The target is a bacterial D-alanyl-D-alanine dipeptidase.

Target sequence: MPSHLQGTDSMASELVDIQVFIPNIQIDLKYATADNFTGQIVYNFNRCLLLEVTALRLREVQVELETMGLALKVWDGFRPIAAQWKFWELVPDERYVSDPRKGGRHTRGTAVDVTLITKDGQELPMPSDFDDFSEKAHRDFMGASYEAIKNRELLQEIMKKHGFKGCSFEWWHFDLIGWQNYPPIDIIPQ

Starting binder sequence: SEEKKNKLKKIVQMAISDYMPDPDEGADVEEYAKALFEPLKGLAEKHGELIAEILEEFAEMFEEAGADEELIEMVRLAEEKVEEFMEELEQ

This is the structural model for those sequences.
Amino acid sequence: MPSHLQGTDSMASELVDIQVFIPNIQIDLKYATADNFTGQIVYNFNRCLLLEVTALRLREVQVELETMGLALKVWDGFRPIAAQWKFWELVPDERYVSDPRKGGRHTRGTAVDVTLITKDGQELPMPSDFDDFSEKAHRDFMGASYEAIKNRELLQEIMKKHGFKGCSFEWWHFDLIGWQNYPPIDIIPQ
Amino acid sequence: SEEKKNKLKKIVQMAISDYMPDPDEGADVEEYAKALFEPLKGLAEKHGELIAEILEEFAEMFEEAGADEELIEMVRLAEEKVEEFMEELEQ
Repeated sequence: MPSHLQGTDSMASELVDIQVFIPNIQIDLKYATADNFTGQIVYNFNRCLLLEVTALRLREVQVELETMGLALKVWDGFRPIAAQWKFWELVPDERYVSDPRKGGRHTRGTAVDVTLITKDGQELPMPSDFDDFSEKAHRDFMGASYEAIKNRELLQEIMKKHGFKGCSFEWWHFDLIGWQNYPPIDIIPQ
Repeated sequence: SEEKKNKLKKIVQMAISDYMPDPDEGADVEEYAKALFEPLKGLAEKHGELIAEILEEFAEMFEEAGADEELIEMVRLAEEKVEEFMEELEQ
């Protein structure tokens, strides 16, 4: 068994498997399948990880959504630094910079890309698909159906209530408030 | 081609999302722009003109949408860093 034990200051910074941590949450990790803009499998793992502090807040979202007959589906969570560089195709491993400020939100385990589903697993209509780069992905886009806009606003409201902050140009992306306090995590999940 | 540009747009969007400033905490926009530029540097070496064009397009789209000034400034500063990098490569 590989070592996973560390000191006391790491409990709040440990990555957890959200399907274990949050009962009934659904995952569809787009980068663990070929169903993404690259057409390739980028992740060599198929578990969605988050920092425990992030997962705790996401669990509160899931519990509240369940009272409405809804649930979360997670498209992305912790993104290893190596996977981030694979998208760029050009950076050799020996030039990786370990400066925490150069790591992004997903590499800290503090960001999630999510949508809403029914309890039966059907995605609710939303203004755009995952990874849309047009204005349709923007949090304030009003050119979609009433139902899609209502669902986006519900997602935004519930996530904000439980300690997340949305992204103005990606309706699906949310950061844990205080994410800056958590350094990038340089591991490759198994 | 348009297919190549679309792939690069998605990559740039992902980078922007990962490095966007937090306007609530008085973001150091120059530091964020540097952080955005670093992951794009390898792409800029091969596709610098297109990366700069894409960054400008995102900045214009964000400005039209009324996004936070810090986000717009970060993207435009990153575009400047790409252009400076390209000049360095040309000598």

Every structure and outcome here is a computer prediction, with nothing measured in a lab.

What happens when K10E reverses a charge in the binder's first helix? It is predicted to weaken binding greatly against the reference, meaning the best design so far, which remains the starting binder. K10 lies against target F37 and F133, but the mutant cannot be placed on the target with confidence. Repulsion from the nearby target D131 is one possible cause.

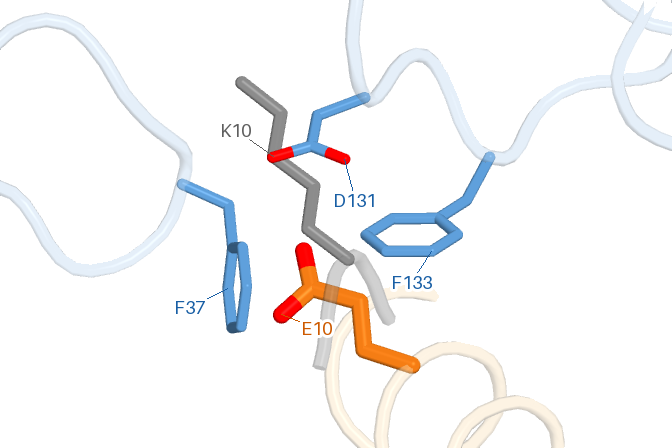
K10E beside target F37, D131 and F133, with the old side chain gray, the new one orange and target residues blue. In every panel, a dashed line is a polar contact in that particular model; the description keeps to bonds found in a majority of the models.

How does F62Y, in the binder's second helix, compare? Expected affinity falls sharply, and the change is dropped. F62 rests on target H138 and F169, and tyrosine adds only a hydroxyl. That group may lack room or a polar partner here, though the modelled complex is too uncertain to tell.

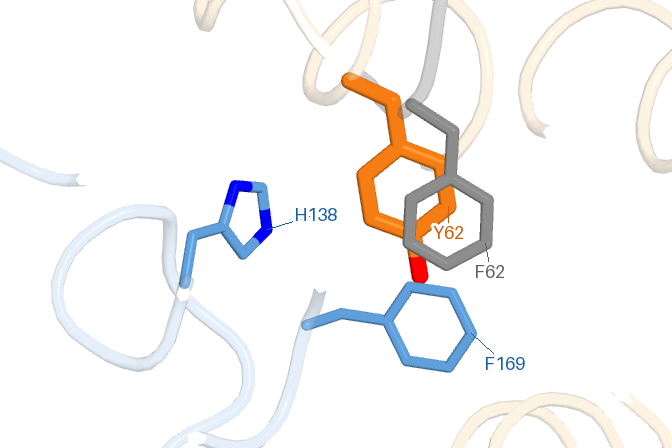
F62Y with target H138 and F169.

What does S17D do in the binder's first helix? It is predicted to weaken binding severely, so the reference stands. S17 touches target F169 and hydrogen-bonds to target E170. The mutant has no reliable placement, but aspartate would plausibly set one negative charge against another.

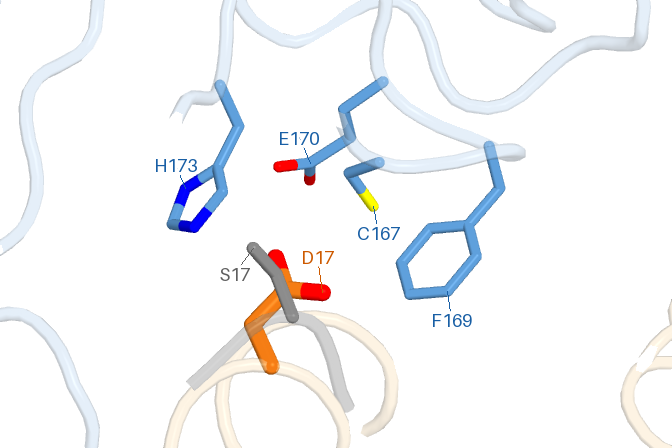
S17D among target C167, F169, E170 and H173.

What if the binder takes S17T, D22E in the loop after its first helix, and L43M in its second helix? Together they are expected to reduce affinity, and none is kept. The binder shifts. T17 touches target E170 and H173 and bonds through its backbone to target R105, but lacks serine's hydrogen bond. E22 trades a salt bridge with target K165 and a hydrogen bond to target Q180 for bonds to target S168, while M43 moves from target W88 to V91. Binder K10 gains salt bridges, yet binder M20 loses its packing against target R105, C167 and F169. No single change can be blamed.

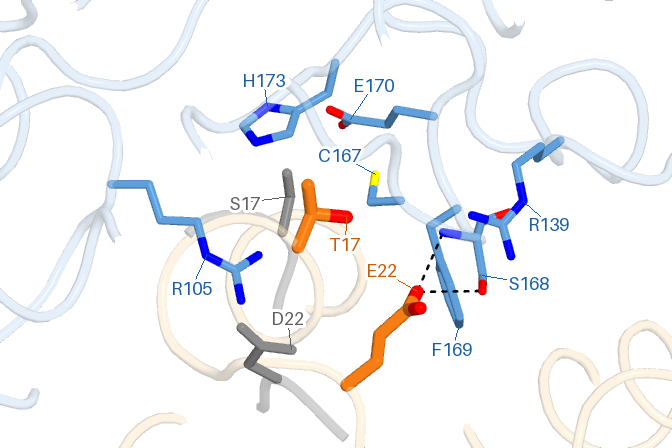
S17T and D22E near target R105, S168, F169, E170 and H173.

How does the binder fare with K10M, D22E and L43I? Predicted binding weakens, and the reference is unchanged. M10 keeps lysine's contacts with target F37 and F133, and I43 reaches target V91 and E94 as well as W88. However, the binder shifts again, E22 leaves target K165 and Q180 for S168, and binder Q13 and S17 come away from target F169. The lost salt bridge may hurt both D22E mutants, although neither isolates it.

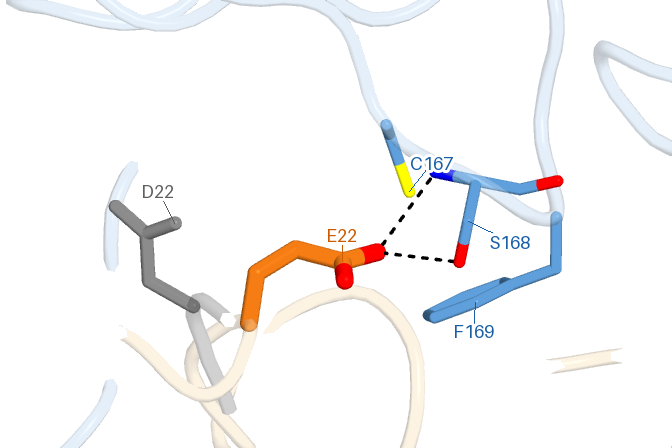
D22E near target C167, S168 and F169, with the old binder laid onto the new pose.

What comes of shortening a side chain in the binder's first helix with I11V? Expected affinity is about the same, and isoleucine stays. Valine still meets target F37 and W88 and adds F87, while binder E38 picks up target Y96. This aromatic patch seems to accept either branched hydrophobic residue.

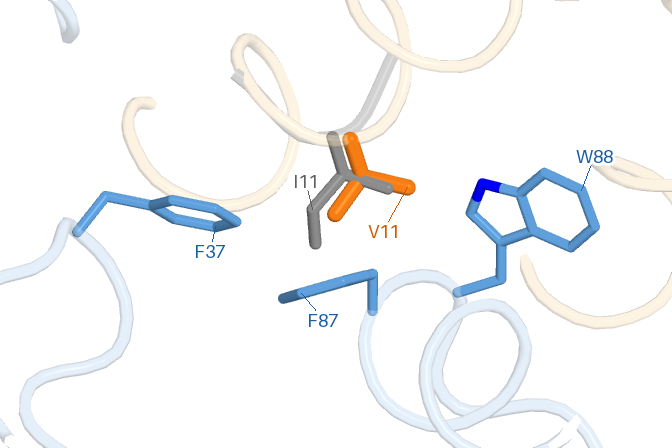
I11V against target F37, F87 and W88.

What is the effect of F58Q in the binder's second helix? It is predicted to weaken binding and is not kept. F58 sits against target F133, which glutamine only grazes. Binder N6 and K9 also lose that ring, and binder Q13 loses its hydrogen bond to the backbone of target D132. The phenylalanine may therefore steady a whole cluster of contacts.

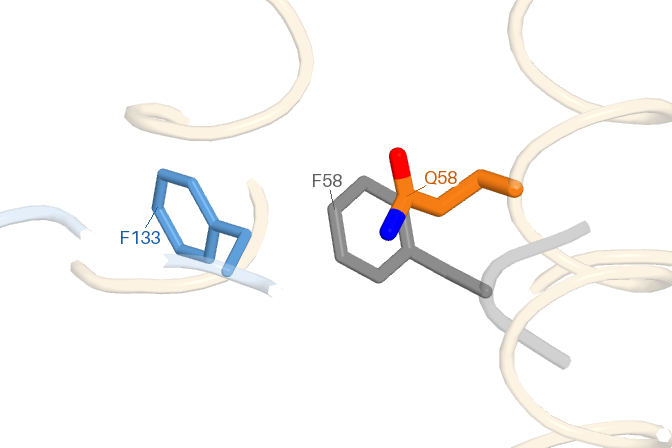
F58Q beside target F133.

What happens when the binder combines S17I, F58V and F62A? The mutant is expected to reduce affinity greatly and is discarded. In the reference, these positions supply a hydrogen bond to target E170 and packing against target F133, H138 and F169. Removing aromatic rings could leave gaps, but without a trustworthy complex or separate mutants the cause stays open.

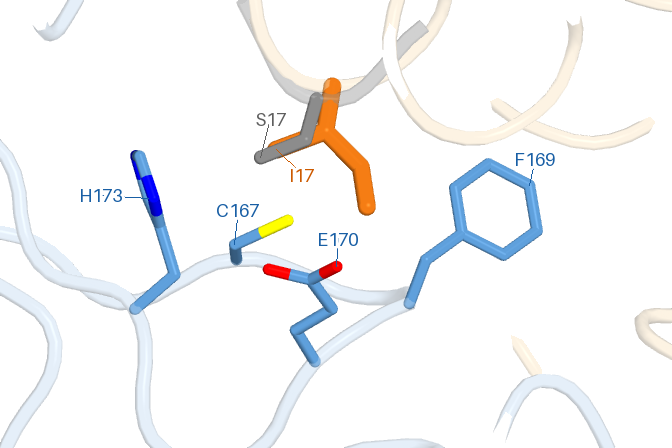
S17I among target C167, F169, E170 and H173.

What does lengthening an acidic side chain in the binder's first helix with D18E do? It is predicted to strengthen binding, and this mutant becomes the reference. D18 already forms a salt bridge with target R79 and contacts target G104 and R105. E18 keeps these interactions, packs against target R105 and H106, and adds hydrogen bonds to the target backbone at G104, R105 and H106. The extra methylene probably lets the carboxylate reach this backbone without giving up its charged partner.

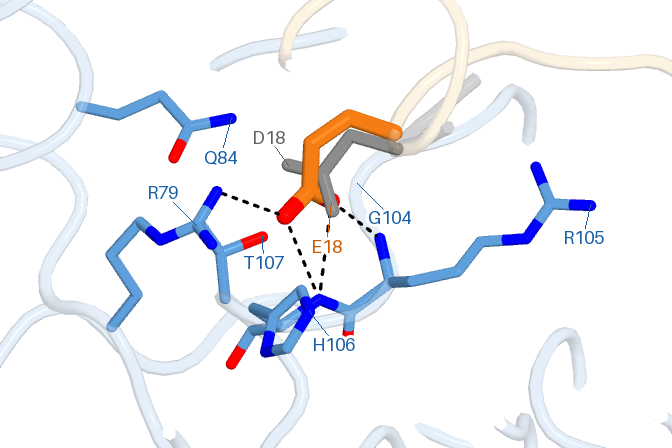
D18E with target R79, G104, R105 and H106.

How does S17V fare in the binder that now carries E18? Predicted binding is much weaker, so serine stays. In this reference, S17 hydrogen-bonds to target E170 and H173. Valine touches both, keeps target F169 and gains a backbone hydrogen bond to target R105, but its side chain cannot form hydrogen bonds. The contacts alone do not show whether the missing hydroxyl or the added bulk matters.

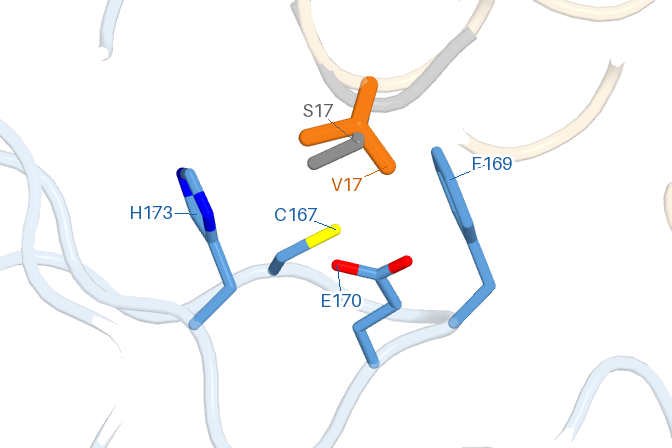
S17V beside target C167, F169, E170 and H173.

What follows from Y19D in the binder's first helix, together with F62Y and A65K in its second? The combination is expected to reduce affinity steeply, and the reference holds. Beforehand, Y19 lies on target W88 and G103, F62 meets target H138 and F169, and A65 just brushes target H138 and D140. The mutant's contacts cannot be assigned with confidence. F62Y is harmful alone in the starting binder and might suffice here, so the other changes cannot be judged.

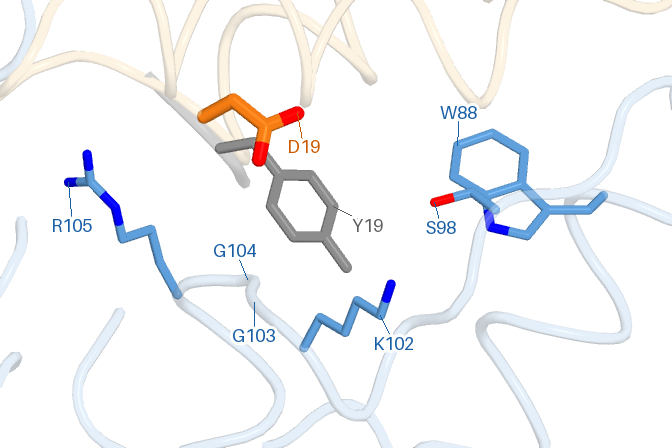
Y19D near target W88, K102, G103 and G104.

What if S17A simply removes the binder's hydroxyl at that position? The change is expected to enhance affinity and joins E18 in the reference. Alanine keeps the contact with target F169 while giving up the hydrogen bonds to target E170 and H173, and binder L43 gains contact with target E89. Those bonds are evidently dispensable, which suggests that valine's difficulty lies in how it fits. The contacts do not clearly explain alanine's advantage.

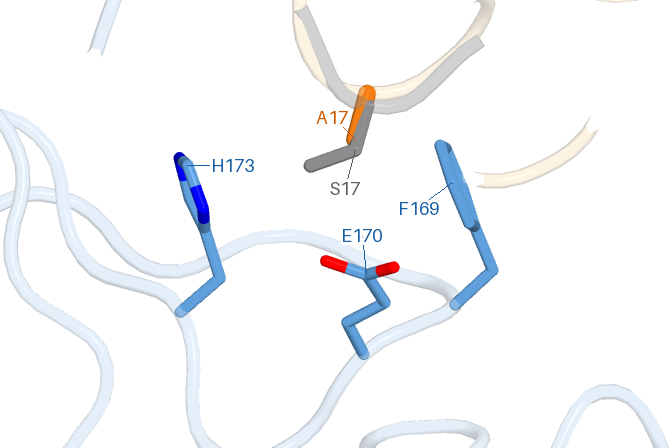
S17A with target F169, E170 and H173.

How does E38D, in the binder's second helix, turn out? It is predicted to weaken binding greatly and is rejected. E38 only skims target L90 and Y96, and D38 makes similarly faint contact with target S98. Elsewhere, binder Q13 loses its hydrogen bond to target E170. That loss may contribute, but the local contacts do not account for so large an effect.

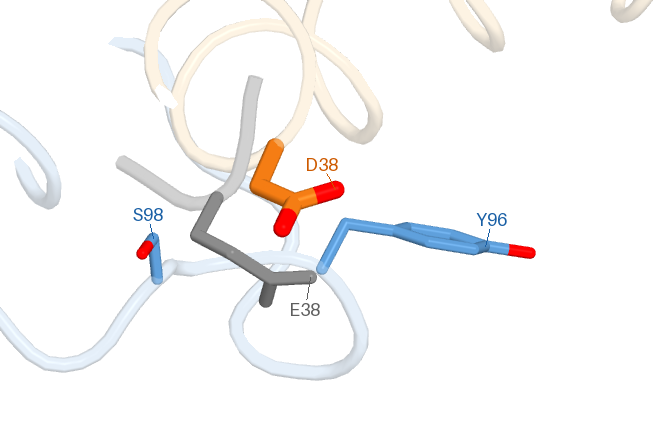
E38D near target Y96 and S98.

What happens when the binder receives A17V, A35L in its second helix and A67L in the loop beyond? The set is predicted to strengthen binding, and all three changes enter the reference. V17 extends alanine's contact with target F169 to E170 and H173, and its backbone bonds to target R105. Neither A35 nor A67 has a steady partner, whereas L35 lies against target R101 and K102, and L67 meets target S168. Binder E18 gains target W88 but loses the bond from its own backbone to target R105.

Leucine can pack along the hydrocarbon stems of arginine and lysine, which may suit position 35. Since S17V alone fares so poorly, the leucines may offset a cost of valine or help it settle differently. No mutant separates these possibilities.

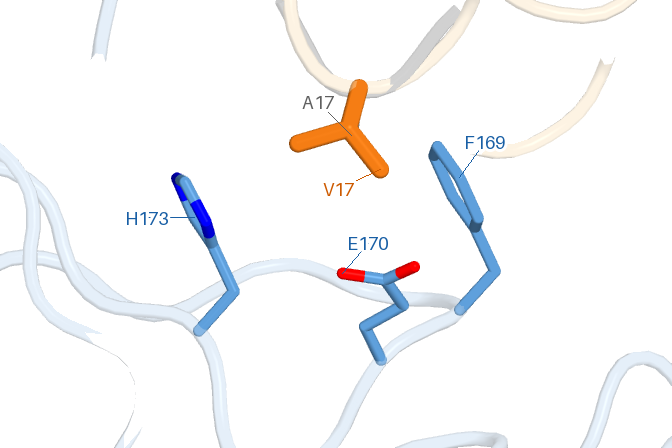
A17V against target F169, E170 and H173.

What difference does Y19F make at the end of the binder's first helix? Predicted binding is essentially unchanged, and the reference keeps tyrosine. Phenylalanine loses the hydrogen bond to the backbone of target K102, but still lies against target W88, K102 and G104 and adds G103. The hydroxyl appears optional while the ring remains.

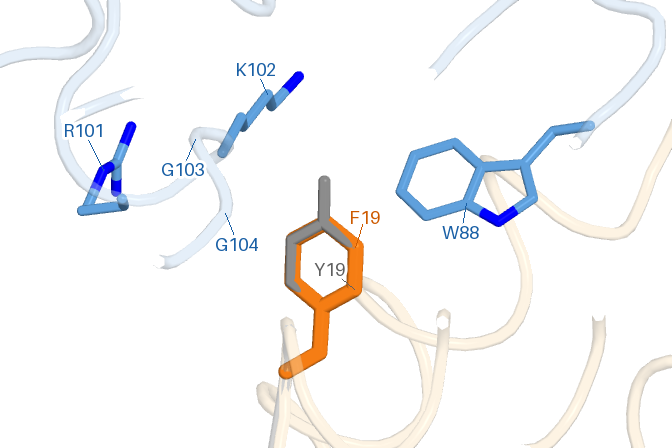
Y19F with target W88, K102, G103 and G104.

How does the binder respond to Q13F in its first helix? Expected affinity drops a long way, so glutamine stays. Both side chains touch target F133, F169 and E170, but only glutamine hydrogen-bonds to target E170 and the backbone of target D132. Despite some new contacts elsewhere, binder M14 loses target Y31 and R79, and binder A15 loses target W88. The ring probably both removes a polar anchor and disturbs the seating of the helix.

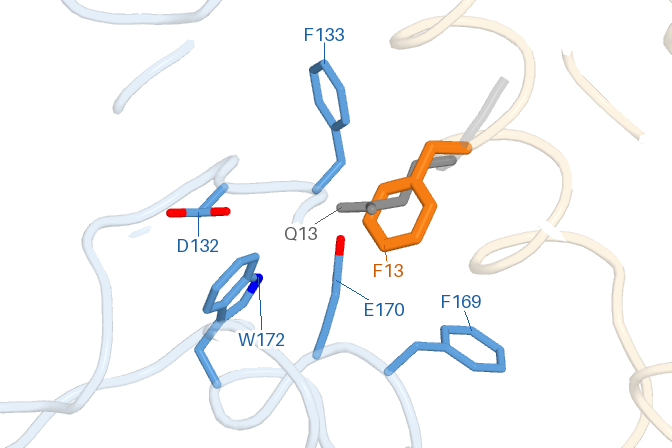
Q13F among target D132, F133, F169 and E170.

What does P39K do in the binder's second helix? It is predicted to weaken binding severely, and proline is retained. P39 rests against target W88, while the mutant yields no dependable arrangement. Proline's compact ring may suit the tryptophan surface better than a long, charged side chain does.

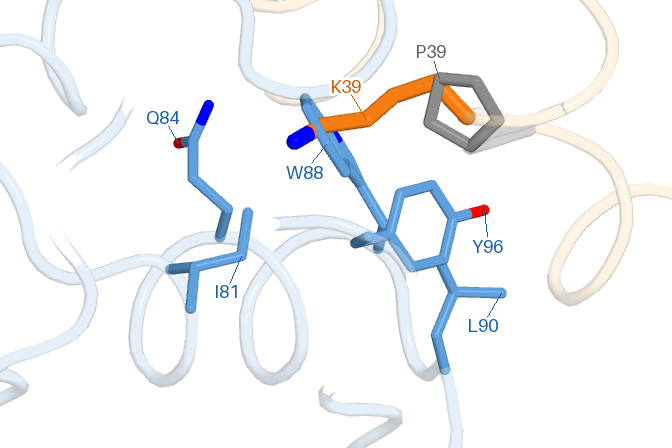
P39K near target Q84, W88, L90 and Y96, with the mutant laid onto the earlier design's pose.

The best design overall carries S17V (by way of alanine), D18E, A35L and A67L, and is predicted to bind far more strongly than the starting binder.

Final binder sequence: SEEKKNKLKKIVQMAIVEYMPDPDEGADVEEYAKLLFEPLKGLAEKHGELIAEILEEFAEMFEEAGLDEELIEMVRLAEEKVEEFMEELEQ

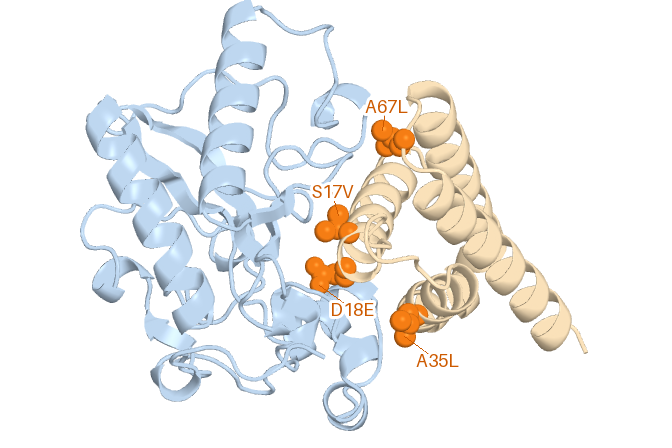
The whole final complex, with the target pale blue, the binder pale orange and side chains that differ from the start as orange spheres.

The predictions favor a binder whose first helix combines hydrophobic packing with well-placed polar groups. Glutamate at binder position 18 reaches target R79 and the backbone of R105 and H106, and glutamine at 13 bonds to target D132 and E170. Around them, binder K10, isoleucine or valine at 11, M14 and an aromatic ring at 19 cover target F37, F87, W88 and F133 between them. Binder position 17 depends on context: alanine is favored as a single change, and valine only alongside leucines at 35 and 67.

Beyond that helix, the predictions favor keeping binder F58 against target F133, binder F62 against target F169 and binder P39 against target W88. They also favor binder E38, which pairs with target K102 in the final complex, and, less certainly, binder D22 opposite target K165. Within the binder, they argue against glutamate at 10, aspartate at 17 or 38, phenylalanine at 13, lysine at 39, glutamine at 58 and even an added hydroxyl at 62.